A nanobody against a YhcH/YjgK/YiaL family protein

A methionine in a loop, just ahead of a proline and a strand bearing serines and leucines, was the landmark of this site on the target, a YhcH/YjgK/YiaL family protein from the Bacteroidota/Chlorobiota group. The structures and changes in binding described here were predicted, not measured.

Target sequence: MTFLGGHDLTTLEAGRHDIDGDRLYAIVADDSARDDVNPLEAHRAYIDVQLAVTGSFPVLWRPLETCTMLRADYAADSDIILYDDMPSSLILLEPGTALVLHPNDAHAPQPPDVAVRKIVFKVSVKL

Starting nanobody sequence: EVQLVESGGGLVQAGGSLRLSCVASGIDVRYAILAWYRQPPGNERDWVATIVAKRTRYADSVKGRFTVSRDNAKNTLYLQMNSLEPEDTATYYCWDEQNKIWGQGTLVTVSS

This is the structural model for those sequences.
Amino acid sequence: MTFLGGHDLTTLEAGRHDIDGDRLYAIVADDSARDDVNPLEAHRAYIDVQLAVTGSFPVLWRPLETCTMLRADYAADSDIILYDDMPSSLILLEPGTALVLHPNDAHAPQPPDVAVRKIVFKVSVKL
Amino acid sequence: EVQLVESGGGLVQAGGSLRLSCVASGIDVRYAILAWYRQPPGNERDWVATIVAKRTRYADSVKGRFTVSRDNAKNTLYLQMNSLEPEDTATYYCWDEQNKIWGQGTLVTVSS
């Protein structure tokens, strides 16, 4: 929690911030309303901890084991596999809350209605 | 309590159009996974269309003819049905995927 207590999250530079090299890093992103949609994605090497800093955005979710409509096969350089399956749940992520997504959680953060700042902490599944 | 109330069904000639409404209460349609299903006479309920966030999906049998949409201010889901065929005759239901709630249904009859 030192990273969170040591920074004003609203003024951090967007992009990658290393906390413990590749074992733990944060991606700070500013996102805005747009017409496109994000497909469901899953990760193999990392757990996502998604945090809403300002604004709210929906996150679509589905258990990975139930996904059958492969969109793009796993790419190791991005640590992403994509699916066209419809979600089974929608979670509205609000400021000051976090969502923990394990490799078996297919998810799709969706464009917000209004501008948001979010942070995704990437926590390596390996020691 | 979640409630879904459909309306707008009726009798229409083949080739015609209808717009169905589903008024929701107890949920916010902006953040719901909502769908239309239909049950032809003597048959099972069939999926028609789904809307979630900015994503829509349609059964092949209605693609290009039906459009699902919502009006967030009215908390209402719509199904615009164009180029209706006698095979579209059914009771149409609104469905909330997350809460597992059906509406009461609205009957659409398409005459030749």

In the starting model, the binder's Y31 and I33 in CDR1 and Q98 in CDR3 lay along the target stretch from P87 to L92, with hydrogen bonds from Y31 to target D113 and from Q98 to the backbone of target L90. In the binder's CDR2, T50, R55 and R57 gathered around the target methionine, M86, while V52 rested on target P87 and K54 bonded to the backbone of target R34.

The first design carried R55S in CDR2 and was expected to enhance affinity. Arginine had touched target M86 and hydrogen-bonded to the backbones of target N38 and D85, whereas serine simply sat against target V37. Binder Y31 also lost its bond to target D113. The contacts alone did not explain the gain, though holding a long, flexible arginine in place may have cost more than its bonds returned. R55S was carried forward.

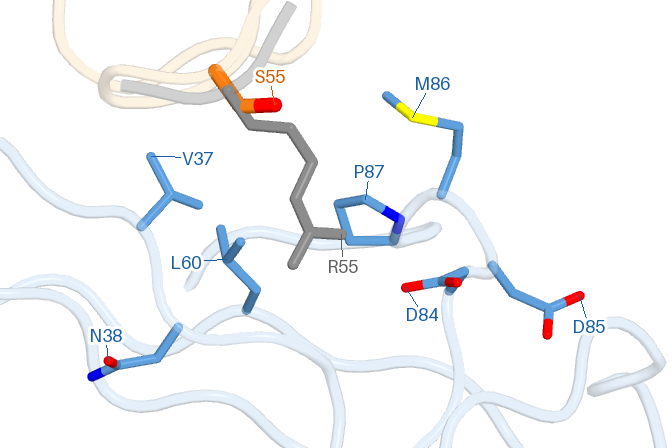
R55S, with the old side chain in gray, the new one in orange and target residues including V37, N38, D85 and M86 in blue. Dashes in these pictures mark polar contacts in a single prediction; some don't hold up in repeat predictions, and the text doesn't count them.

A53H, also in CDR2, was expected to leave affinity about the same. Alanine had only grazed target L90 and Q110, and histidine settled against target P58 and Q110. The cost of partly burying a polar ring may have offset the added contact. Alanine stayed.

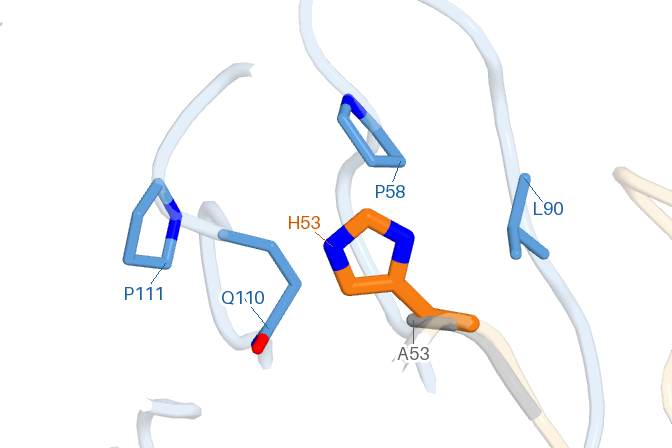
A53H beside target P58, L90 and Q110.

With V52I in CDR2, a large reduction in affinity was expected. Isoleucine kept valine's contact with target P87 and reached target L60, and the binder's framework residue W47 came against target M86. These additions did not account for the loss; possibly the larger beta-branched side chain fitted awkwardly. The substitution was dropped.

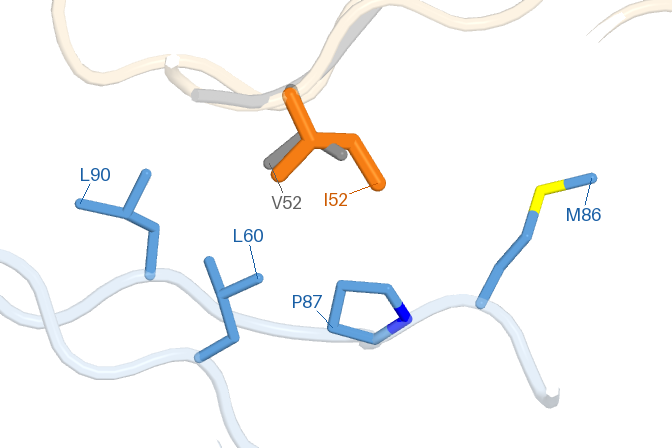
V52I among target L60, M86, P87 and L90.

The CDR2 substitution T56I made no appreciable difference to expected affinity and was not kept. Neither threonine nor isoleucine held a lasting contact with the target, so the extra hydrophobic surface presumably had nothing to cover.

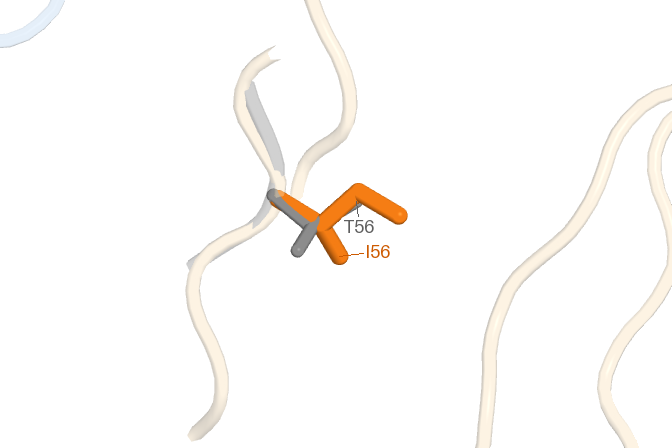
T56I, with no target residue near enough to be drawn.

T50I, in CDR2, was expected to reduce affinity. Both side chains leaned on target M86, and binder W47 joined them there, but binder K54 lost its contact with target D35. Threonine, which was retained, may have suited this spot by being smaller or more polar, even beside a hydrophobic methionine.

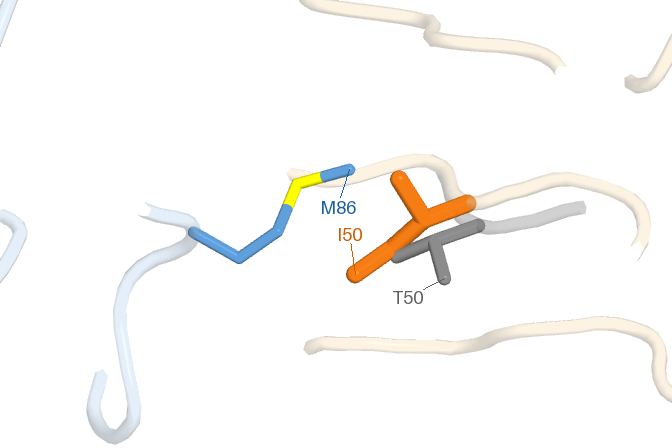
T50I next to target M86.

In CDR3, E97Y lowered the expected affinity and was set aside. Glutamate had brushed target S88, while tyrosine found no stable partner, although binder R57 gained a hydrogen bond to the backbone of target D85. Such small shifts left the cause unclear.

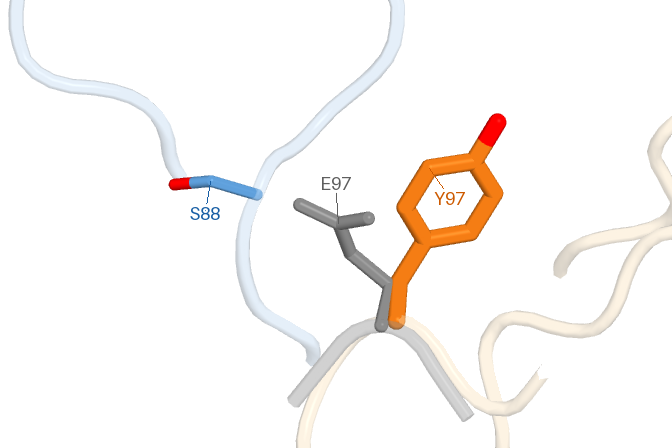
E97Y near target S88.

The design with I33M in CDR1 was expected to have lower affinity than the best design so far. Isoleucine had covered target P87, S88 and S89; methionine gave up P87 and reached target L90. Meanwhile binder Y31 came off target L90 and binder Q98 came off target S89, suggesting that the longer chain disturbed its neighbours. It was not adopted.

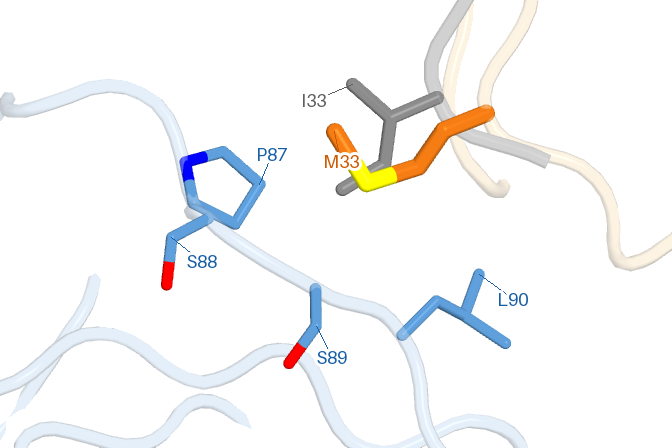
I33M along target P87, S88, S89 and L90.

Y31M, in the same loop, was expected to reduce affinity. Tyrosine had spanned target L90 and L92, but methionine met only L92. A broad aromatic ring probably bridged the two leucines better than a thin, flexible chain could, and tyrosine remained.

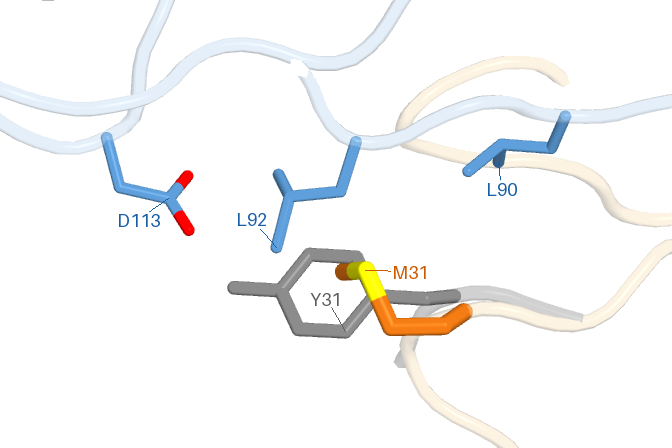
Y31M with target L90, L92 and D113.

For Q98R in CDR3, the expectation was a sharp fall in affinity. Glutamine had lain against target S89 and hydrogen-bonded to the backbone of target L90, and arginine maintained no contact at all. A neutral amide of this length seemed well matched to the strand's exposed backbone, so that a longer, charged group could not stand in for it. Glutamine was kept.

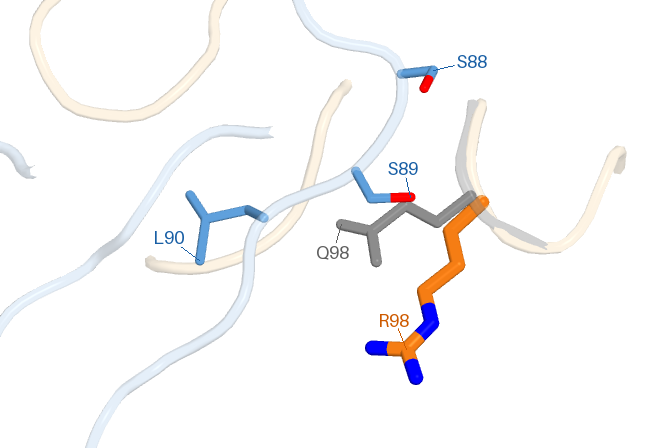
Q98R beside target S88, S89 and L90.

I33L was expected to reduce affinity and was discarded. Leucine touched the same target residues as isoleucine, P87, S88 and S89, and binder W47 gained contact with target M86. No lost contact explained the result, but since the two isomers differ in where they branch, the precise shape probably mattered.

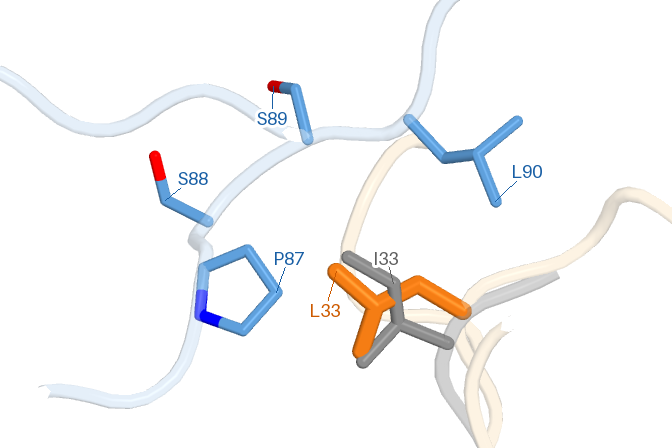
I33L against target P87, S88, S89 and L90.

Substituting serine at that position, I33S, was expected to reduce affinity greatly. Where isoleucine had rested on target P87, S88 and S89, the serine design could not be placed reliably on the target, so there were no new contacts to interpret. Isoleucine's nonpolar bulk may have helped seat the whole binder, and it stayed.

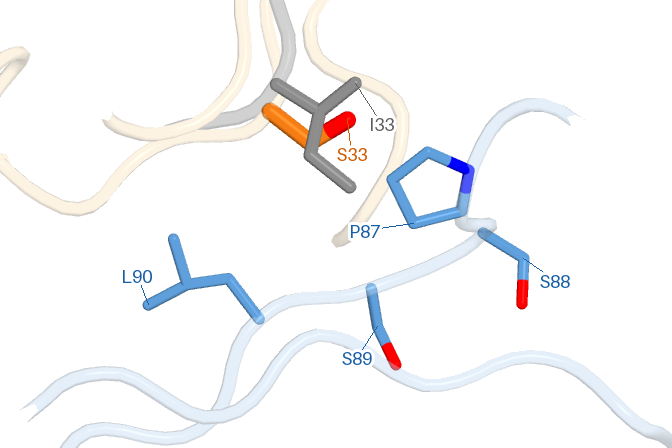
I33S with target P87, S88, S89 and L90.

A53L in CDR2 was expected to enhance affinity. In place of alanine's glancing approach to target L90 and Q110, leucine fitted against both and against target P58. Binder Y31 regained its hydrogen bond to target D113, and binder K54 formed a salt bridge with target D35. Unlike histidine, leucine was wholly nonpolar and engaged L90, which plausibly suited this largely hydrophobic patch. The design with R55S and A53L became the best design so far.

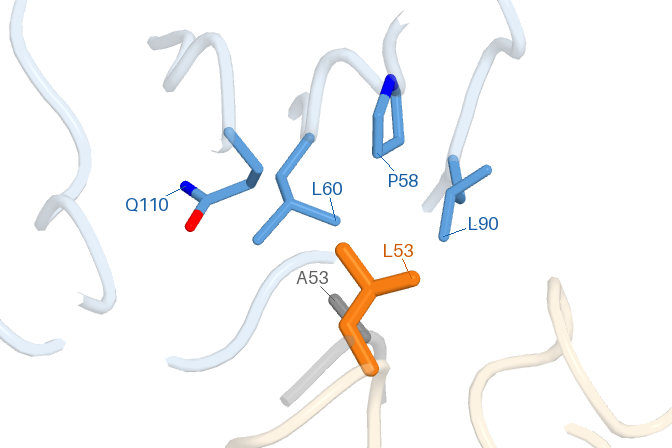
A53L among target P58, L60, L90 and Q110.

Changing that leucine to glycine, L53G, brought a large drop in expected affinity. The contacts with target P58, L90 and Q110 all disappeared, supporting the idea that filling this patch had been useful. Glycine may also have loosened CDR2. Leucine was retained.

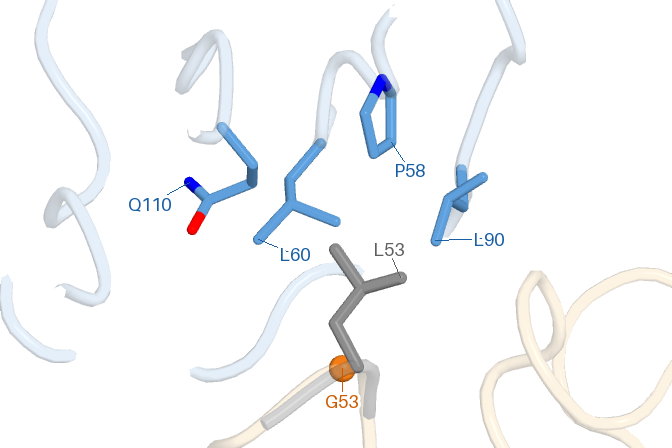
L53G with target P58, L60, L90 and Q110.

I33Y in CDR1 was expected to reduce affinity markedly. Tyrosine still covered target P87, S88 and S89 and added a hydrogen bond to the P87 backbone, but lacked the contact isoleucine now made with target L90. Binder R30, Y31 and V52 picked up target D113 (a salt bridge), P58 and L90, respectively, while binder Y31, T50 and E97 let go of target L90, M86 and S88. The large ring appeared to force a rearrangement that its new bonds did not repay, and it was not carried forward.

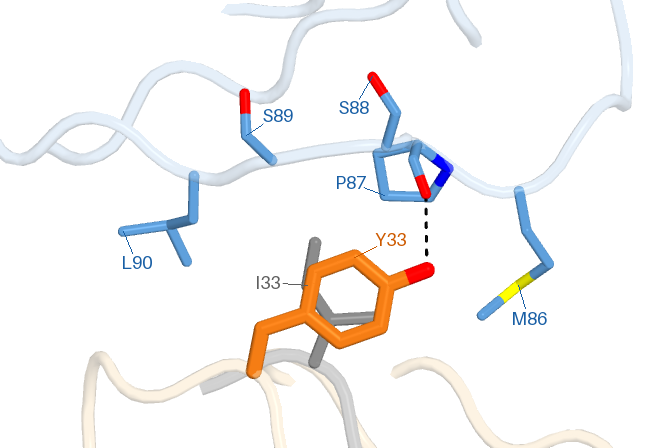
I33Y along the target stretch from M86 to L90.

I33S, this time alongside the binder's L53, was again expected to reduce affinity severely. Isoleucine had spanned target P87 through L90, and with serine no dependable bound arrangement emerged. The added packing in CDR2 apparently could not compensate, so isoleucine remained.

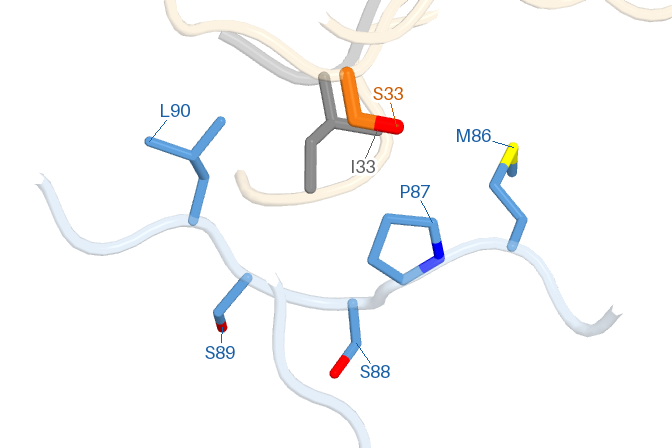
I33S with target M86, P87, S88, S89 and L90.

With V52W in CDR2, affinity was expected to rise. Valine had touched only target P87, whereas tryptophan spread across target L60, M86 and P87, and binder W47 met M86 as well. Isoleucine had also reached L60 and brought in W47, yet fared badly, so the benefit more likely came from the flat ring's shape and its own contact with M86. V52W joined the best design so far.

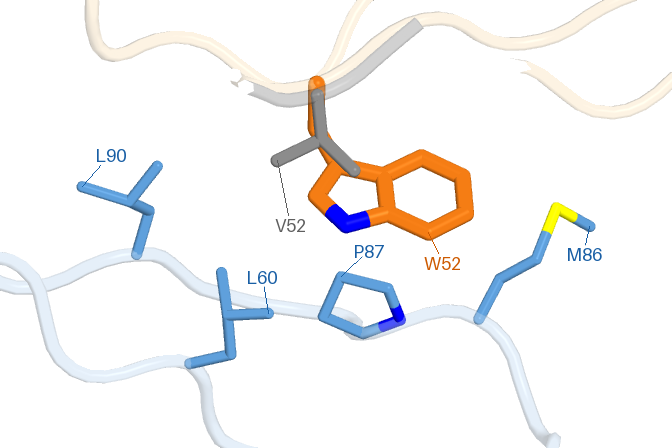
V52W among target L60, M86, P87 and L90.

S55F, in CDR2, was expected to reduce affinity. Serine by now only skimmed target V37; phenylalanine pressed against it, but binder K54 lost its hydrogen bond to the backbone of target R34. Taken with the earlier arginine, this suggested that a small residue fitted best beside these target loops. Serine was kept.

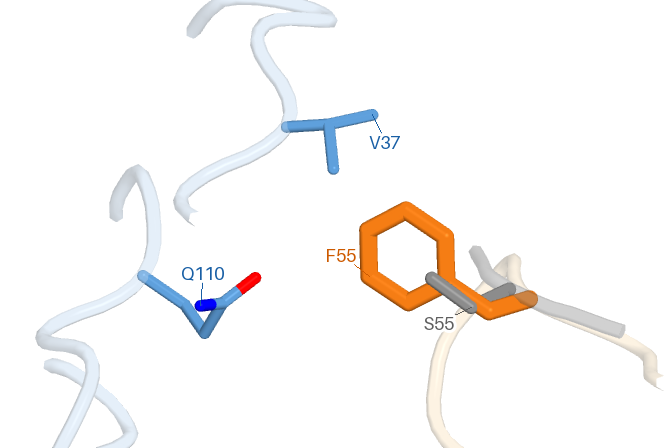
S55F near target V37 and Q110.

The best design overall combined V52W, A53L and R55S. Together they were expected to enhance affinity greatly over the starting nanobody, and the interface was modelled with confidence.

Final nanobody sequence: EVQLVESGGGLVQAGGSLRLSCVASGIDVRYAILAWYRQPPGNERDWVATIWLKSTRYADSVKGRFTVSRDNAKNTLYLQMNSLEPEDTATYYCWDEQNKIWGQGTLVTVSS

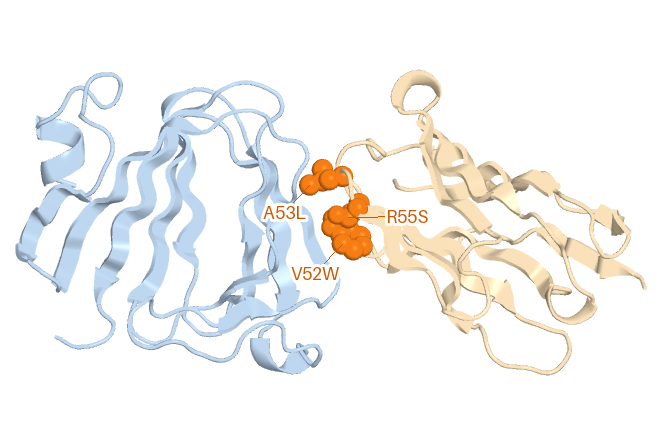
The whole final complex, with the target in pale blue, the binder in pale orange and the side chains of V52W, A53L and R55S as orange spheres.

The predictions favored a binder that covered the target from M86 to L92 with closely fitted side chains. On the binder, that meant isoleucine at 33, an aromatic tyrosine at 31 across target L90 and L92, and glutamine at 98 to bond to the strand backbone. In CDR2, they favored a broad tryptophan at 52 over target L60, M86 and P87, a nonpolar leucine at 53 against target P58, L90 and Q110, and small polar residues at 50 and 55. Binder K54 and R57 supplied polar links to the target loops, though neither was varied.

The predictions argued against smaller, larger or differently branched replacements at binder position 33, and against methionine at 31, isoleucine at 50 or 52, glycine at 53, bulk at 55, tyrosine at 97 and arginine at 98. Extra contacts alone were a poor guide: added hydrophobic bulk improved predicted affinity only at 52 and 53, and only with a suitable shape.